# Designing a minibinder for a Shewanella anti-sigma factor antagonist

The binder covers a patch of helices and adjoining loops on the chemotaxis locus anti-sigma factor antagonist from Shewanella. The surface is largely hydrophobic, with polar and charged side chains scattered through it. The structures here are computed models, so every effect on binding is a prediction, not a measurement.

Target sequence: MPINIVLKDQSIKVNLTEELTIYSVMEFRDALVGHLQPGVDISVDLSQVTEVDTAGLQWLLALKGLNVVQRVEFCHHSKAVIDALELSGLSGTFDDTIVISSEVRL

Starting binder: MKFTEEELRESFLKIFKKYYKEIEEKYKGNESEHIKKFLEDLAISIKLLENGEDPFEYLYYKKN

A model of the two together, with the target as the first chain:
Amino acid sequence: MPINIVLKDQSIKVNLTEELTIYSVMEFRDALVGHLQPGVDISVDLSQVTEVDTAGLQWLLALKGLNVVQRVEFCHHSKAVIDALELSGLSGTFDDTIVISSEVRL
Amino acid sequence: MKFTEEELRESFLKIFKKYYKEIEEKYKGNESEHIKKFLEDLAISIKLLENGEDPFEYLYYKKN
Repeated sequence: MPINIVLKDQSIKVNLTEELTIYSVMEFRDALVGHLQPGVDISVDLSQVTEVDTAGLQWLLALKGLNVVQRVEFCHHSKAVIDALELSGLSGTFDDTIVISSEVRL
Repeated sequence: MKFTEEELRESFLKIFKKYYKEIEEKYKGNESEHIKKFLEDLAISIKLLENGEDPFEYLYYKKN
């Protein structure tokens, strides 16, 4: 299963691995929904993601727009995620919610 | 936690419309093939969400 959710205090840490695609996004949604509550911070680690399609990008947008939680942050983008965001015109859109390493920020 | 499907749909709809507008405005006249494709898929997802449907199920059926 390419998603690992760790609950700690008022935080949810989500580790996504392998593919963020149409074959995995509904499983991610179903796994995460049961943990959403007001005042929660969500940190999504993307460092292990190796493949992204349009459904995966829409899912990332959906997470960014969740208004029932306090904050959603995206951490440690993989090359696959960075490339997909740039190809789709989204790289600058995620700057305020994505932790980007100095190697990535040009 | 009891977080309704309707709340999810409204959140997704709001953010999808926001980024559709921002990407379209940012790249007017300079849309690459990939940006154009992403905007087309996003517009479909927006319409599905407005009709109370799940865009991820649509994308799955489209692929299969």

The binder has 64 residues and three helices. Each mutant is made from, and compared with, the best design so far, called the template. Edits always refer to binder residues.

## 1. F16H and D41G

With F16H and D41G, predicted binding is reduced. In the template, F16 on helix 1 lies against target Q58, L61 and A62, while D41 on helix 2 touches target T54 and makes a backbone hydrogen bond with Q58. The mutant has no reliable pose, so neither edit can be singled out.

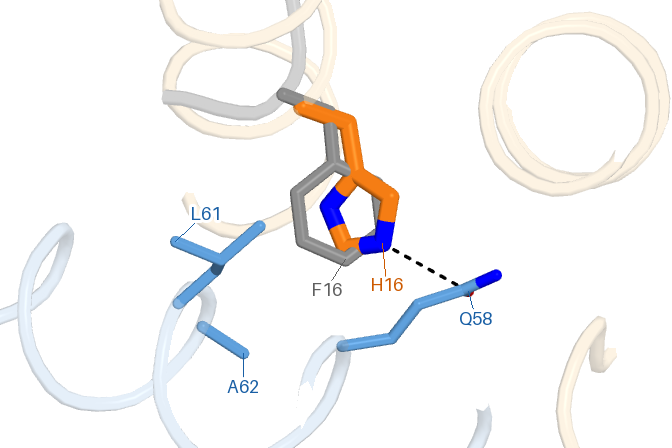
F16H beside target Q58, L61 and A62, with the old side chain gray, the new one orange and target residues blue. In every panel, a dashed line is a polar contact in that particular model; the text goes by what most predictions agree on, which may be fewer bonds.

## 2. Y19L

Y19L reduces predicted binding. The helix 1 tyrosine rests on target L61, K64 and T93 and hydrogen-bonds to K64. Leucine reaches only L61, and binder F16 loses touch with that residue. The lost hydrogen bond or the disturbed neighbor may account for the cost.

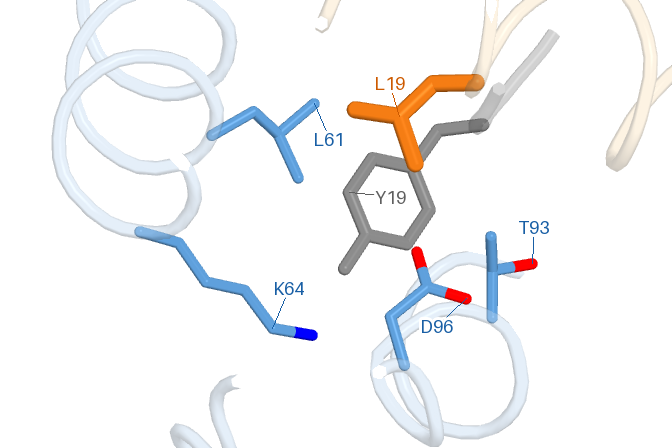
Y19L with target L61, K64, T93 and D96.

## 3. Y27T and D41T

Y27T with D41T leaves predicted binding essentially unchanged. Shortening binder residue 27 gives up its contact with target G89, while T41 keeps the aspartate's contacts with target T54 and Q58. Neither the ring nor the negative charge appears essential. The template stays.

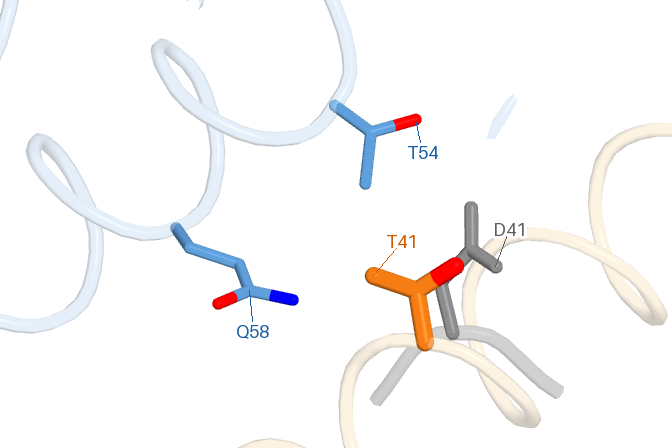
D41T with target T54 and Q58.

## 4. F3M and F38H

Predicted binding is reduced by F3M and F38H. M3 keeps target V68 but loses L36. On helix 2, F38 sits among target T54, L57, L61, S88 and L90; histidine retains only S88 and L90, adding a hydrogen bond to the S88 backbone. A smaller, polar ring probably suits this leucine-lined site poorly, though F3M may contribute.

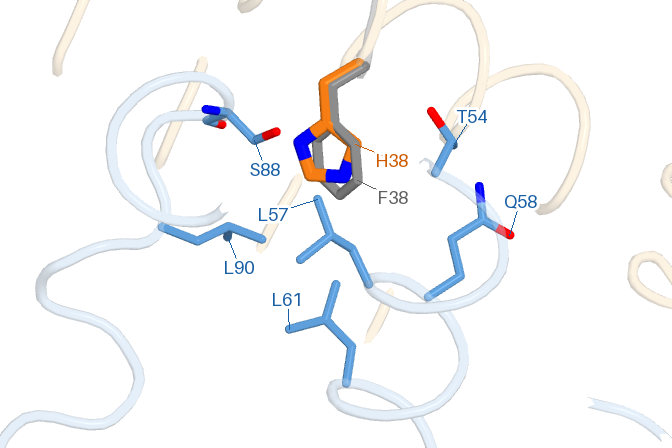
F38H with target T54, L57, Q58, L61, S88 and L90.

## 5. M1N, F16Y and D41E

Combining M1N, F16Y and D41E improves predicted binding. Y16 preserves the ring's contacts with target Q58, L61 and A62, and its added hydroxyl allows a hydrogen bond to the Q58 backbone. The longer E41 hydrogen-bonds to target T54, while residue 1 only grazes the target either way. The new bonds plausibly help, but their shares cannot be separated. All three edits enter the template.

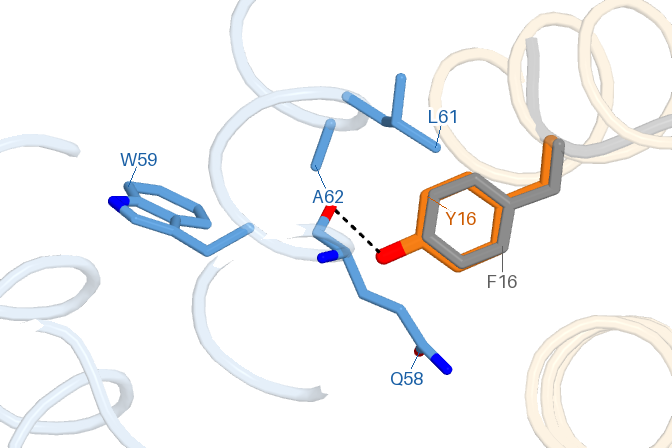
F16Y with target Q58, W59, L61 and A62.

## 6. H34G and K63R

For H34G with K63R, predicted binding is improved. On helix 3, arginine keeps the lysine's contact with target I22 and salt bridge with D53, and adds a hydrogen bond to T54. G34 gives up the histidine's packing against target L87, but neighboring binder I35 now forms a backbone-to-backbone hydrogen bond with L87, perhaps because the chain can approach more closely. Either edit could be responsible, and both are kept.

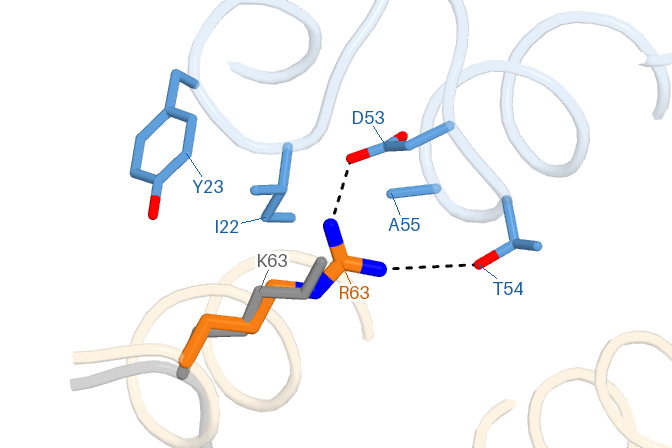
K63R with target I22, Y23, D53, T54 and A55.

## 7. E57R

E57R sharply reduces predicted binding. The helix 3 glutamate merely brushes target M26, and arginine has no lasting contact, so the contacts do not explain the drop. The negative charge might support the binder's fold or complement a positive target residue such as R29.

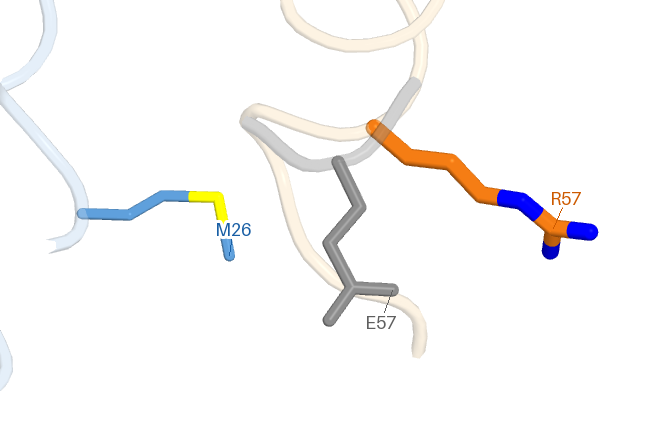
E57R near target M26.

## 8. Y16Q, E41Q and L42F

Predicted binding is greatly reduced with Y16Q, E41Q and L42F, and the mutant cannot be placed with confidence. All three original binder residues meet target Q58. Glutamine makes position 16 much more polar, E41Q removes a charge, and phenylalanine may crowd the space L42 occupies. Which change matters most is unresolved.

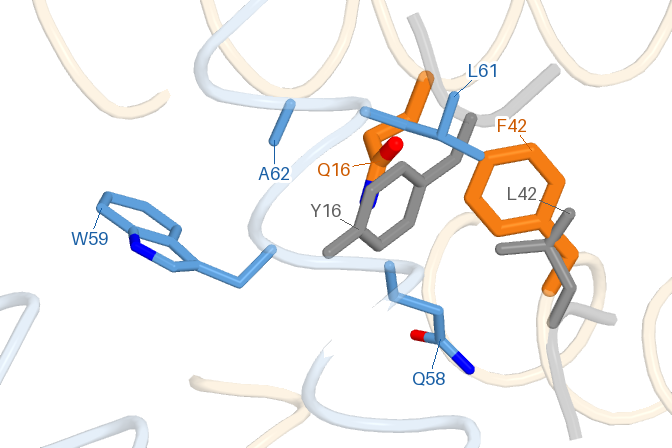
Y16Q and L42F with target Q58, W59, L61 and A62.

## 9. S11F

After S11F, predicted binding is about the same. The helix 1 serine only skims target G65 and L66, whereas phenylalanine lies against L66, V68 and V69. Meanwhile binder F3 loses target V68 and binder L59 loses target A55, so gains and losses may cancel. The template keeps serine.

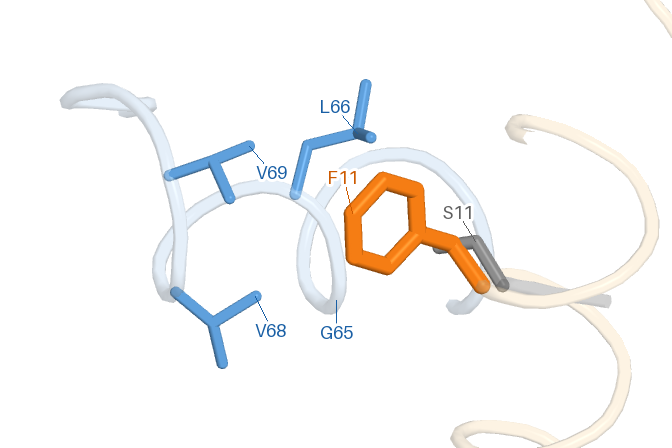
S11F with target G65, L66, V68 and V69.

## 10. K2G, F38K and D54N

K2G, F38K and D54N together leave predicted binding much reduced, with no dependable pose. Binder K2 has little contact to lose. F38K puts a charge where the ring meets target L57, L61 and L90, and D54N removes the loop charge that pairs with target R29. Both look costly, and the result agrees with mutant 4 in suggesting that position 38 prefers a nonpolar side chain.

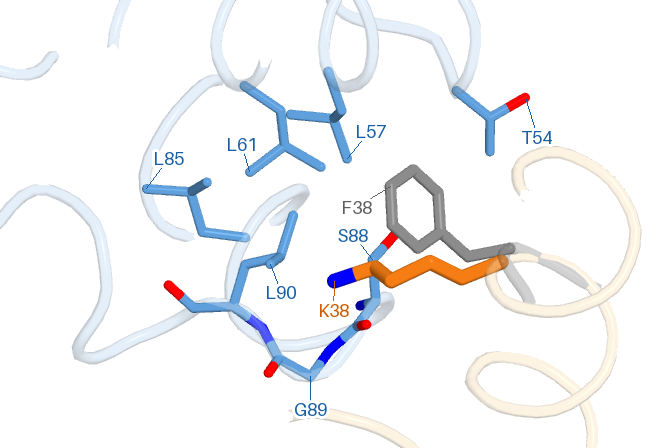
F38K, laid onto the template's pose, with target T54, L57, L61, S88 and L90.

## 11. Y16I, E41G and L59E

Y16I, E41G and L59E leave predicted binding roughly unchanged. I16 touches only target L61, G41 keeps just the backbone hydrogen bond with target Q58, and E59 on helix 3 holds target I22 but not A55. Binder R63 also loses its polar links. A new hydrogen bond from binder S11 to the target G65 backbone may compensate in part.

Evidently position 16 can do without a ring, and glycine can be tolerated at 41, which casts suspicion on the polar histidine in mutant 1. None of these edits is kept.

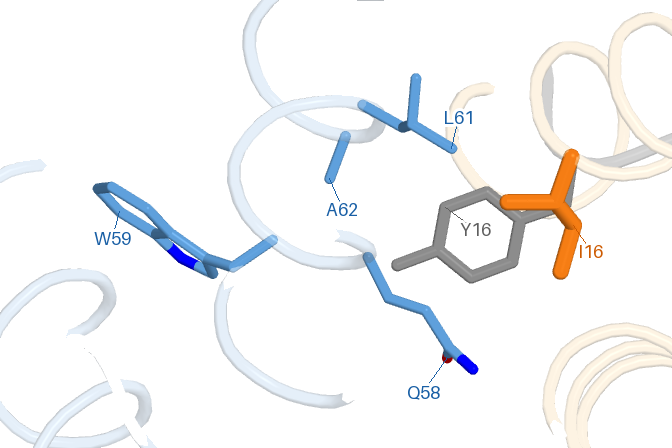
Y16I with target Q58, W59, L61 and A62.

## 12. F12M

F12M improves predicted binding. The helix 1 phenylalanine touches target W59, A62 and L66, while methionine touches only A62. Binder S11 gains a hydrogen bond to the target G65 backbone, and binder F3 leaves target V68. The flexible methionine may let the helix settle better, although the S11 bond also appears in mutant 11 without a net gain. M12 joins the template.

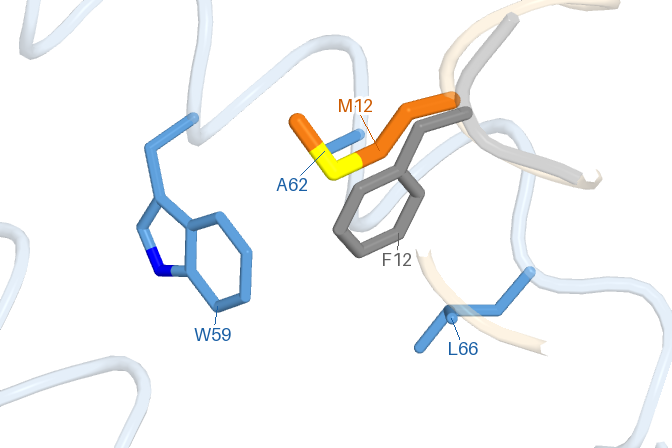
F12M with target W59, A62 and L66.

## 13. F3L and E57A

With F3L and E57A, predicted binding is strongly reduced. L3 reaches target L36 and V68, where the template's F3 has no stable contact, and A57 loses the faint touch on target M26. Elsewhere, binder D54 loses its salt bridge with target R29, and binder F38 slips off target L61. Given mutant 7, removal of the glutamate is the likelier cause.

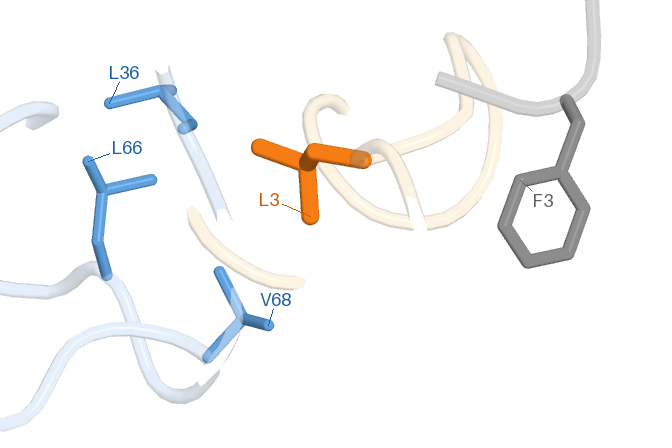
F3L, with the old binder laid onto the new pose, beside target L36, L66 and V68.

## 14. I35V and F56I

I35V plus F56I brings a large reduction in predicted binding. On helix 3, F56 spans target I22, V25, M26, A55, Q58 and W59, but isoleucine reaches only V25 and M26. V35 retains the backbone bond with target L87 while losing S88 and G89. Both smaller side chains probably leave hydrophobic surface underfilled, most visibly at 56.

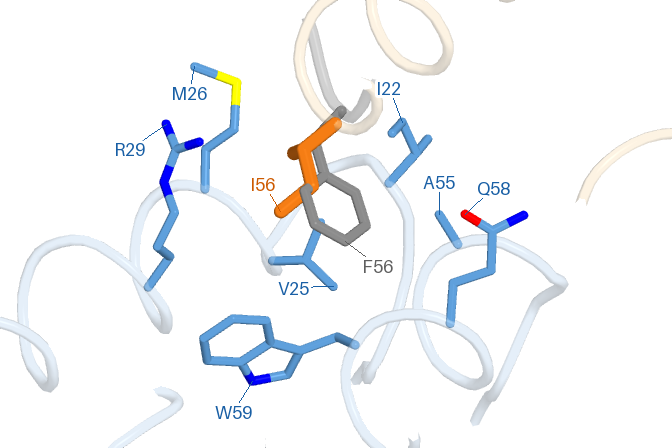
F56I with target I22, V25, M26, A55, Q58 and W59.

## 15. I15Y, Y27F and K62Y

Predicted binding is reduced when I15Y, Y27F and K62Y are combined. Y15 still rests on target G65, F27 still meets target G89, and binder residue 62 stays clear of the target. Binder Y19 loses target K64, but the contacts offer no clear explanation.

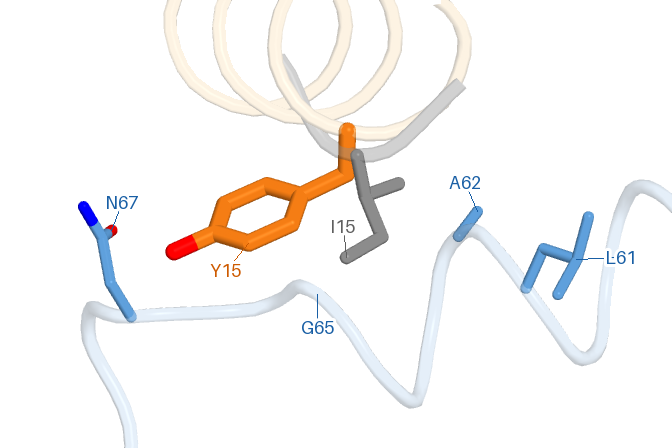
I15Y with target L61, A62, G65 and N67.

## 16. Y19I

Y19I leaves predicted binding effectively unchanged and is not kept. Like leucine in mutant 2, isoleucine holds target L61 while giving up K64 and T93; binder F3 also regains target V68. In this template Y19 has no hydrogen bond with K64 to lose, which may explain the milder result. Side-chain shape could matter too.

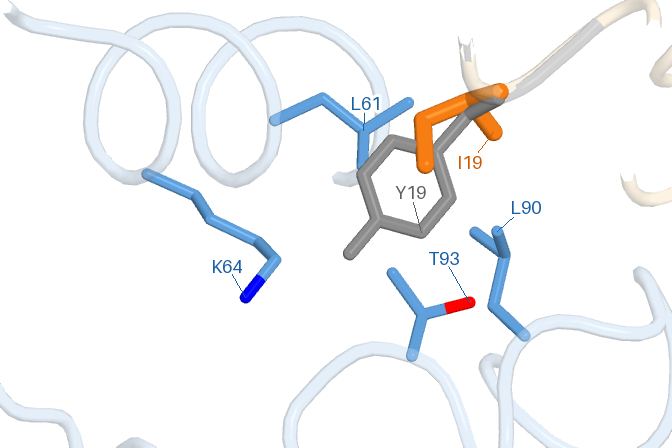
Y19I with target L61, K64, L90 and T93.

## The final design

The best design is mutant 12, carrying M1N, F12M, F16Y, H34G, D41E and K63R. Its predicted binding is greatly improved over the start, and its interface is modeled with confidence.

Final binder: NKFTEEELRESMLKIYKKYYKEIEEKYKGNESEGIKKFLEELAISIKLLENGEDPFEYLYYKRN

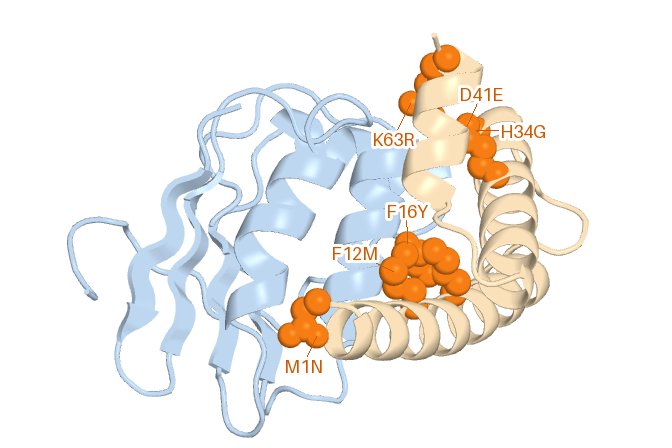
The final complex, with the target pale blue, the binder pale orange and the side chains that differ from the start as orange spheres.

## What the target wants

The predictions favor large nonpolar rings at two binder positions: F38 against target L57, L61 and L90, and F56 in the patch from target I22 to W59. Binder I35 covers target S88 and G89. This evidence comes from combined edits, but every mutant altering these residues fares worse.

Along helix 1, the models favor methionine at 12 and a largely hydrophobic residue at 16, where tyrosine also bonds to the target Q58 backbone. Tyrosine is a safe choice at 19, while positions 11, 27 and 41 tolerate variety.

Among polar contacts, the favored design pairs binder D54 with target R29, and binder R63 with target D53 and T54. Binder E41 and S45 hydrogen-bond to target T54 and Q58, respectively, and G34 accompanies a backbone bond to target L87. Binder E57 is worth keeping despite its minimal contact.

The predictions argue against histidine or lysine at 38, histidine or glutamine at 16, shrinking F56 and replacing E57. Added contact alone is a poor guide: S11F touches more of the target for no predicted gain, while F12M touches less and improves predicted binding.